# Designing a minibinder for Kangiella chorismate mutase

Target, chorismate mutase from Kangiella (possibly a single domain): MMPLDHLRSQIDTIDEQLLTLLKQRSQVIDQLSDLKGELGLPLHCPERERQIINNICSRNPTLYHQLDLVCIFRAVFNASLNLQLLKNTKQAG

Starting binder: DEKQEALDLFDRYLEKLDKKIREGLADPDVTAEEILEAKAENARQFDRDAAELRREFERRRAAQ

Computed backbone of the complex, before any changes:
Amino acid sequence: MMPLDHLRSQIDTIDEQLLTLLKQRSQVIDQLSDLKGELGLPLHCPERERQIINNICSRNPTLYHQLDLVCIFRAVFNASLNLQLLKNTKQAG
Amino acid sequence: DEKQEALDLFDRYLEKLDKKIREGLADPDVTAEEILEAKAENARQFDRDAAELRREFERRRAAQ
Repeated sequence: MMPLDHLRSQIDTIDEQLLTLLKQRSQVIDQLSDLKGELGLPLHCPERERQIINNICSRNPTLYHQLDLVCIFRAVFNASLNLQLLKNTKQAG
Repeated sequence: DEKQEALDLFDRYLEKLDKKIREGLADPDVTAEEILEAKAENARQFDRDAAELRREFERRRAAQ
């Protein structure tokens, strides 16, 4: 009776933590975008994304299937690239 | 095996994405909206390919 509500509450707490981490990650991406502009570096770094995915998938500590984990992080990377592209296209006009 | 196939799918997606971004940014006639749309279409293709790969994994397990 109460076990379902307890599990849902645990999920709510975990989701709040996930959102906090996404906030922190997006703030780092924003700073990185500024630095890339100053240094003339490319906005998209496929080697960095490849390294991250390989590291995560080599040890997959979750109960998710490997493909699902890849899909999740691809979506995170895609959102990060949107942030960088939208920032730079506003400046370029 | 399934791990490597998932990584290979991501690699193919990543190579297509990188090409579209580099070519779009290098071409002054390509607008930001066109780059974002090309990226969105590439992401939709990845989603379709991932769904197909997931179904293939399920078929292999069912055949055991």

All structures and outcomes here are model predictions, and none comes from an experiment.

## L7→K and E58→R

The starting binder is the first reference, the best design so far against which a variant is compared. Its L7, in helix 1, rests on target I53 and C57, while E58 in helix 2 has no lasting target contact. Predicted binding is essentially unchanged, and the reference stays. K7 keeps C57 but loses I53, suggesting that leucine is dispensable here.

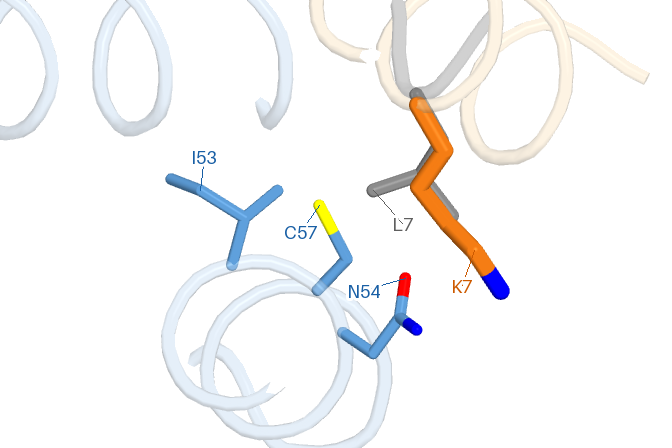
L7→K beside target I53, N54 and C57, with the old side chain gray, the new one orange and target residues blue. The close-ups each come from a single predicted structure, whose polar contacts are dashed; the description keeps to bonds found in a majority of the models.

## I35→V and K39→Q

In binder helix 2, I35 touches target L85, while K39 hydrogen-bonds to target N78 and N82 and lies along L81 and L85. Computed binding holds level, so neither change is kept. V35 still reaches L85, and Q39 preserves the hydrogen bonds, apparently without needing lysine's charge.

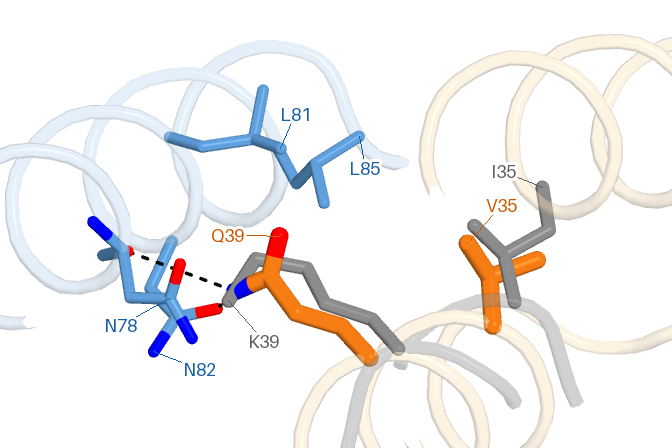
K39→Q and I35→V with target N78, L81, N82 and L85.

## K3→M and K39→L

Binder K3, early in helix 1, leans on target C57 and Q66; K39 bonds to target N78 and N82. The variant performs much like the reference in silico and is set aside. M3 keeps the same neighbors, but L39 only grazes the target, so lysine's hydrogen bonds seem to bring little net benefit.

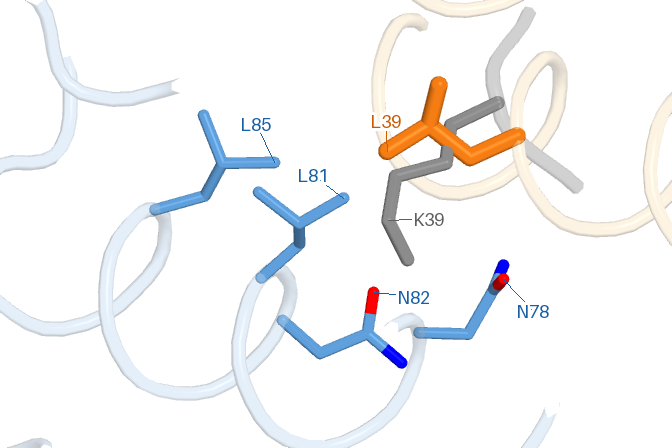
K39→L with target N78, L81, N82 and L85.

## L9→Y and L36→Q

Binder L9 in helix 1 brushes target L67, and L36 in helix 2 sits against target L85. These changes are predicted to diminish binding sharply and are dropped. The model cannot place the binder reliably. Glutamine may spoil a hydrophobic contact, or tyrosine may be too bulky.

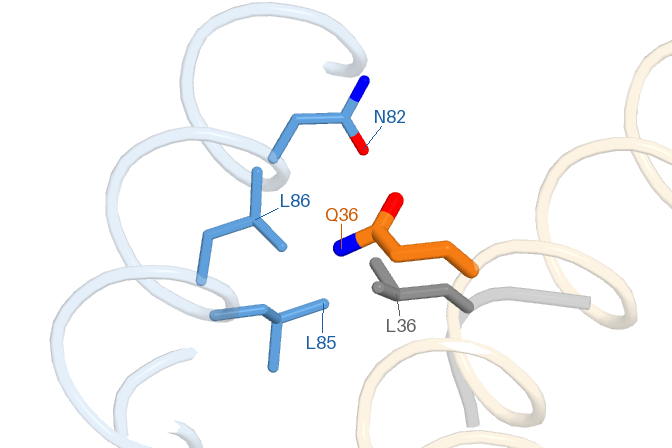
L36→Q with target N82, L85 and L86.

## L14→F and F46→D

Binder L14 in helix 1 nestles against target P46, E49 and R50, while F46 in helix 2 covers target C71 and R74. Computed binding goes down steeply, leaving the reference in place. No dependable binding arrangement emerges. A ring may crowd position 14, and aspartate cannot replace an aromatic surface at 46.

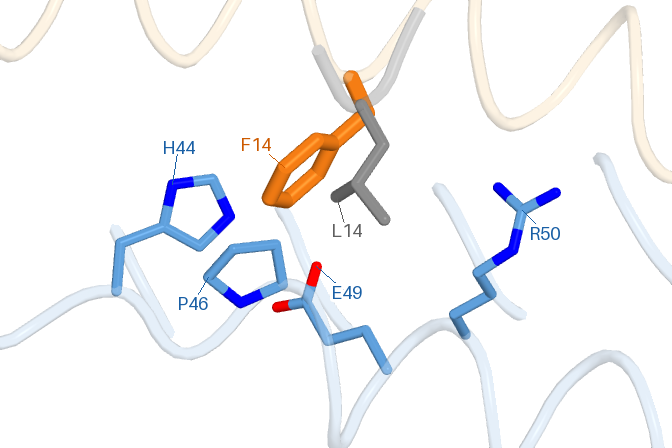
L14→F with target H44, P46, E49 and R50.

## K3→Y and D18→L

Binder K3 contacts target C57 and Q66. Farther along helix 1, D18 hydrogen-bonds to target H44 and touches P46. This variant is a far poorer predicted binder and is discarded. Its position on the target is uncertain. Leucine cannot form the side-chain bond to H44, though tyrosine's bulk could also be responsible.

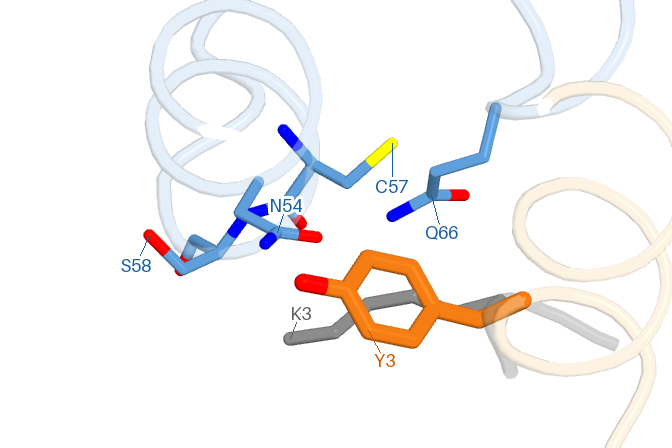
K3→Y with target N54, C57, S58 and Q66.

## T31→S and K39→V

Binder T31 lies in the loop between the helices, without a regular target partner, while K39 bonds to target N78 and N82. The variant outperforms the reference in silico and replaces it. V39 touches only target L81, and binder I21 and L36 gain contacts with target H44 and N82. A compact hydrophobic group may suit this spot, but both gains also appeared with L39 without benefit, and S31 could contribute despite staying off the target.

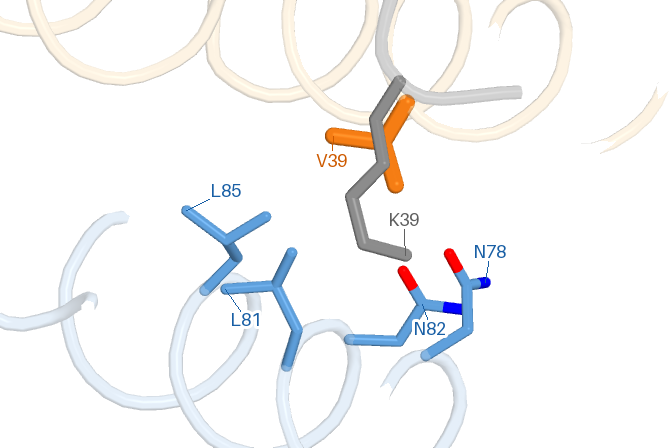
K39→V with target N78, L81, N82 and L85.

## K3→E and L7→K

Binder K3 meets target C57 and Q66, and L7 meets target I53 and C57. Together the changes are predicted to boost binding, and both enter the reference. E3 retains its neighbors, while K7 trades I53 for N54. L7→K brought no gain in its earlier pairing, so E3 or the combination may matter: opposite charges one turn apart can stabilize a helix.

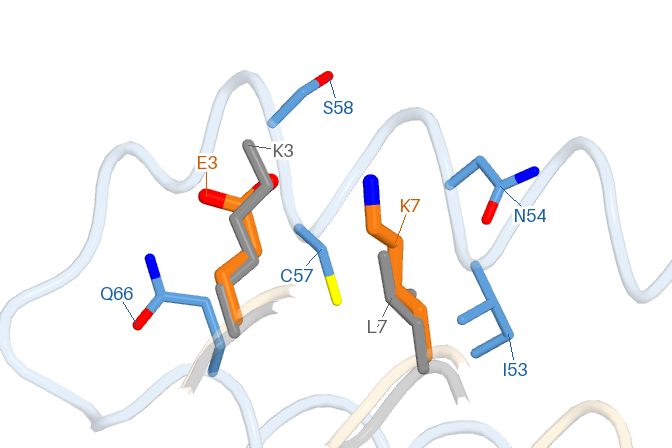
L7→K and K3→E with target I53, N54, C57, S58 and Q66.

## A32→V and N42→L

In binder helix 2, A32 touches target T89, and N42 makes no persistent target contact. Computed binding hardly moves, and the reference stands. V32 adds target L85, but binder E2, E3 and A6 lose contacts with target H65, Q66 and L67 as others form nearby. The gains and losses may cancel.

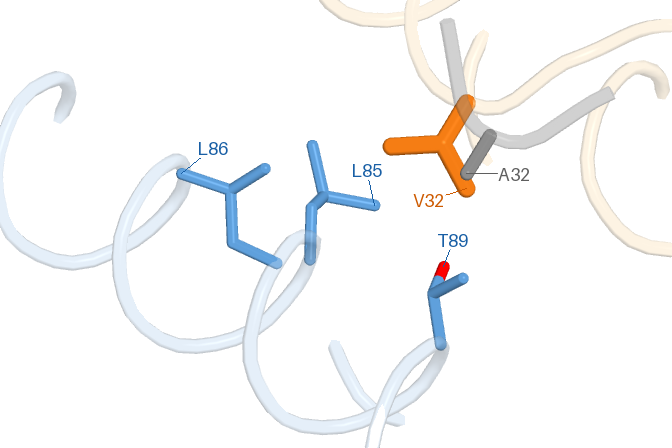
A32→V with target L85, L86 and T89.

## D18→S and A32→V

Binder D18 bonds to target H44 and touches P46, while A32 borders target T89. This variant is predicted to bind more weakly and is not kept. S18 maintains the hydrogen bond but loses P46. Since V32 was tolerated in the previous pairing, serine is the likelier cause, perhaps through its shorter reach or missing charge.

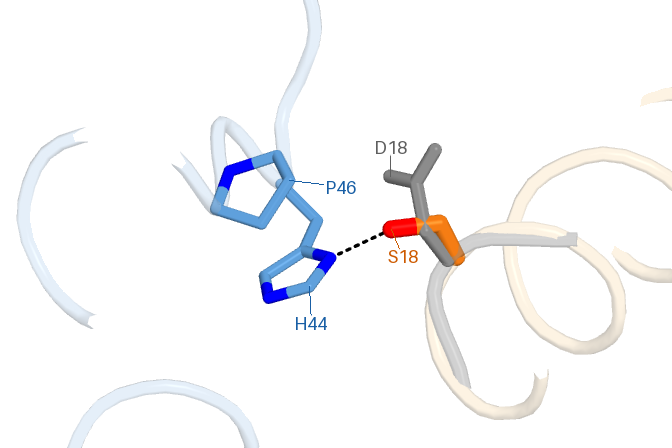
D18→S with target H44 and P46.

## E2→R and E15→D

In binder helix 1, E2 hydrogen-bonds to target H65, and E15 skims target R50. The variant underperforms badly in silico and is dropped. D15 gains a salt bridge to R50, but R2 gives up H65, and binder A6 and F10 lose target L67 and V70. The charge reversal may unsettle this end of the helix.

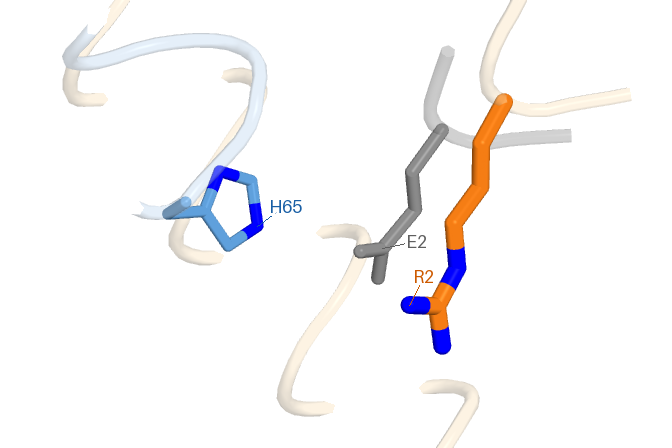
E2→R with target H65.

## L14→A and A43→N

Binder L14 contacts target P46, E49 and R50, while A43 in helix 2 lightly touches target R74 and N78. Computed binding goes down, so the reference remains. N43 hydrogen-bonds to both its neighbors, but A14 scarcely reaches the target, and binder V39 loses target L81. The new bonds apparently do not make up for the lost packing.

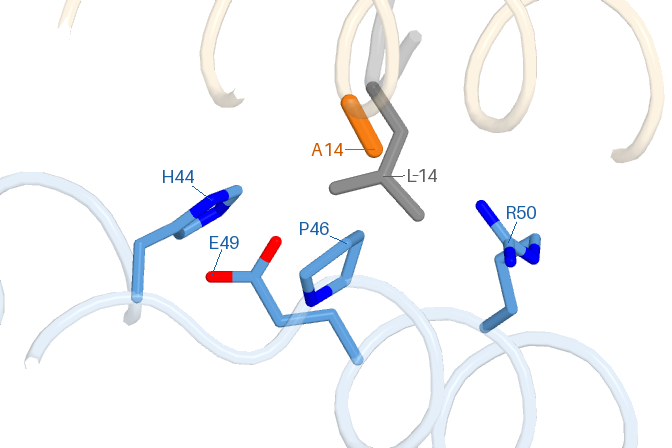
L14→A with target H44, P46, E49 and R50.

## N42→L and E58→R

Neither N42 nor E58, both in binder helix 2, engages the target consistently. The variant is predicted to bind more tightly and becomes the reference. L42 and R58 also stay clear of the target, so contacts do not explain the gain. Leucine favors helices more than asparagine and might steady the fold, though each change previously appeared in a neutral pairing.

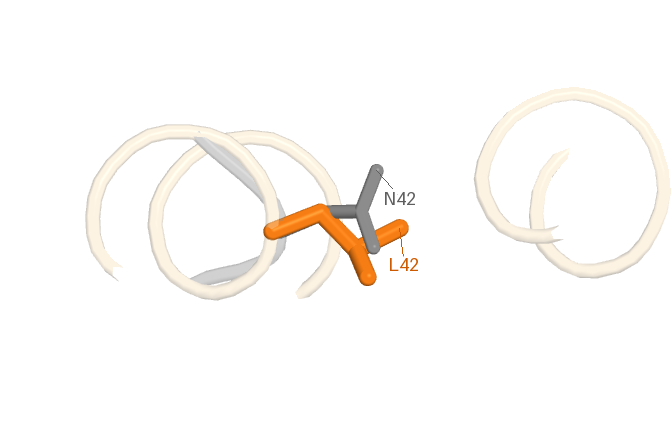
N42→L, with no target residue near enough to draw.

## L14→Q and F57→V

Binder L14 rests against target P46, E49 and R50, and F57, late in helix 2, against target H65 and L67. These changes are predicted to diminish binding greatly and are not adopted. Q14 hydrogen-bonds to target H44, E49 and the P46 backbone, while V57 falls out of contact. Polar bonds again seem a poor exchange for hydrophobic packing, though either position could account for the loss.

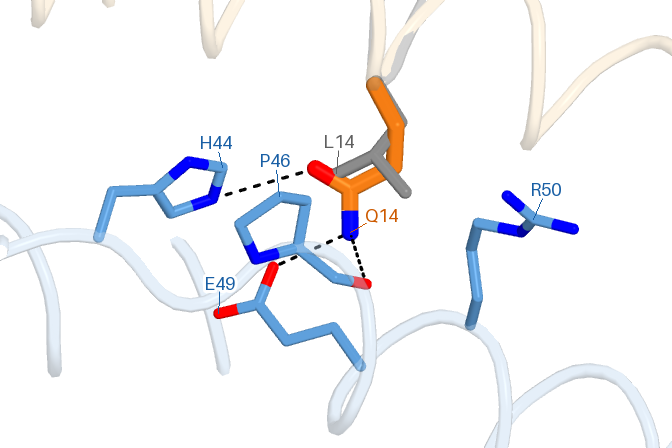
L14→Q with target H44, P46, E49 and R50.

## P28→E and A43→N

Binder P28 sits in the loop with no stable target contact, and A43 just reaches target R74 and N78. The result is a poorer predicted binder, and the reference is retained. N43 again bonds to R74 and N78, while E28 grazes target K90. Both N43 variants fare worse, hinting that burying this amide costs more than its bonds return, although losing proline could also loosen the loop.

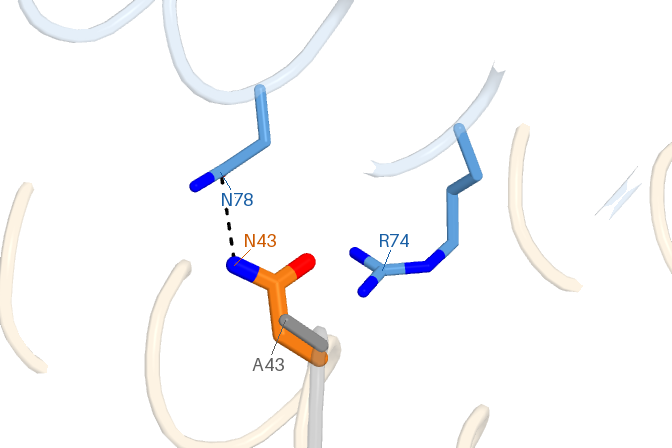
A43→N with target R74 and N78.

## F10→Y and F46→Y

Binder F10 in helix 1 fits among target E49, I53, V70, R74 and F77, while F46 lies on target C71 and R74. The variant underperforms in silico and is set aside. Y46 keeps its contacts; Y10 hydrogen-bonds to E49 but loses F77. A hydroxyl may be unwelcome in this partly hydrophobic pocket, though the two tyrosines are not tested separately.

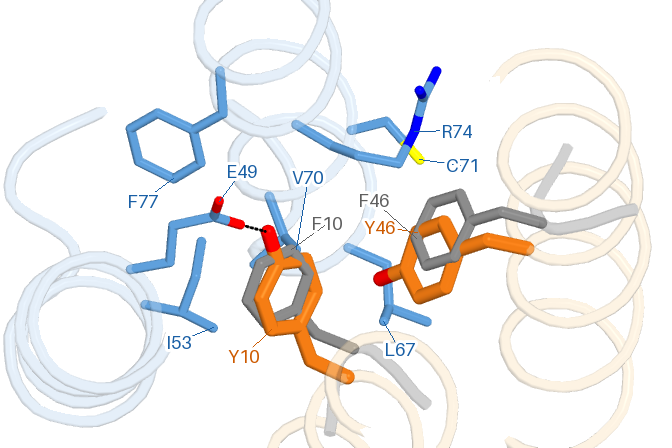
F10→Y and F46→Y with target E49, I53, L67, V70, C71, R74 and F77.

## K7→F and R54→Y

Binder K7 touches target N54 and C57. In helix 2, R54 lies against target L67 and forms a salt bridge with D68. Computed binding goes down markedly, and both changes are dropped. F7 adds target R50 and I53, while Y54 adds H65 and hydrogen-bonds to D68. Despite the broader contact, the missing charge pair or crowding by the rings may be costly.

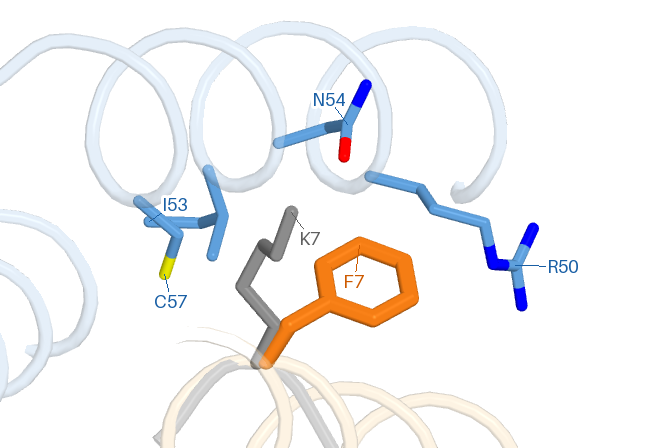
K7→F with target R50, I53, N54 and C57.

## E2→K and F46→N

Binder E2 bonds to target H65, and F46 covers target C71 and R74. This variant is predicted to bind far more weakly, so the reference holds. The model finds no convincing placement. Both changes echo earlier large losses, consistent with position 2 disfavoring positive charge and position 46 needing more than a small polar group.

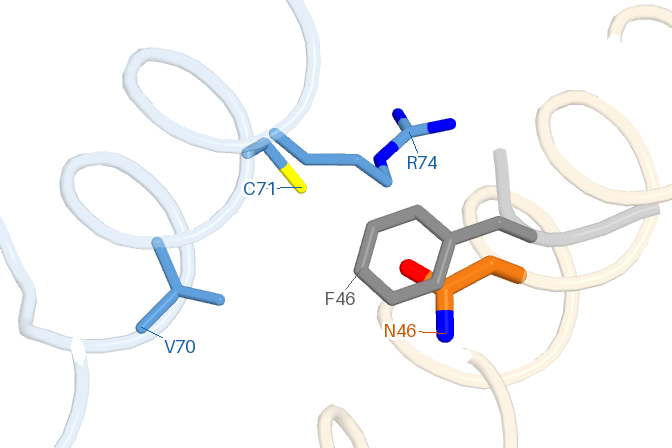
F46→N with target V70, C71 and R74.

## K7→F and D47→Q

Binder K7 contacts target N54 and C57, while D47 in helix 2 forms a salt bridge with target R74. The variant is a much poorer predicted binder and is not kept. Its docking is too uncertain to assign contacts. Glutamine removes the charge facing R74, but F7 also featured in another large loss, so either could be responsible.

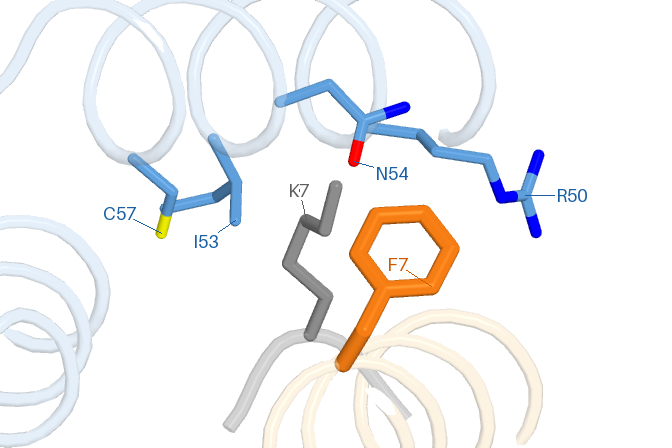
K7→F with target R50, I53, N54 and C57, the variant overlaid on the reference's pose.

## What the target wants from a binder

The best design carries K3→E, L7→K, T31→S, K39→V, N42→L and E58→R. It is a far better predicted binder than the starting design, and its interface is modelled with confidence.

Final binder: DEEQEAKDLFDRYLEKLDKKIREGLADPDVSAEEILEAVAELARQFDRDAAELRREFRRRRAAQ

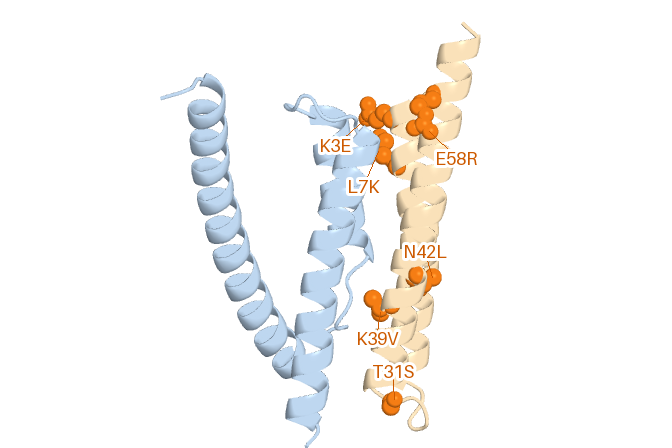
The final complex, with the target pale blue, the binder pale orange and side chains that differ from the start as orange spheres.

Because changes come in pairs, preferences at single positions are inferences. The predictions favor a hydrophobic center: binder F10 in the pocket around target I53, V70 and F77, L14 against target P46, and F46 over target C71 and R74. At one end, binder L17, I21, I35, L36 and a compact V39 cover target L81 and L85. At the other, binder A6, L53 and F57 surround target L67.

Around this center, the predictions favor keeping charged partners: binder D11 and D47 for target R50 and R74, binder R54 for target D68, and acidic E2 and D18 for target H65 and H44. Binder E3 with K7 suits the edge near target C57, and L42 with R58 appears to help without touching the target.

The predictions disfavor positive charge at binder position 2, phenylalanine at 7, asparagine at 43, and the tested replacements for F10, L14, D18 and F46. Extra hydrogen bonds or broader contact repeatedly fail to raise computed binding when existing packing or charge pairs are given up.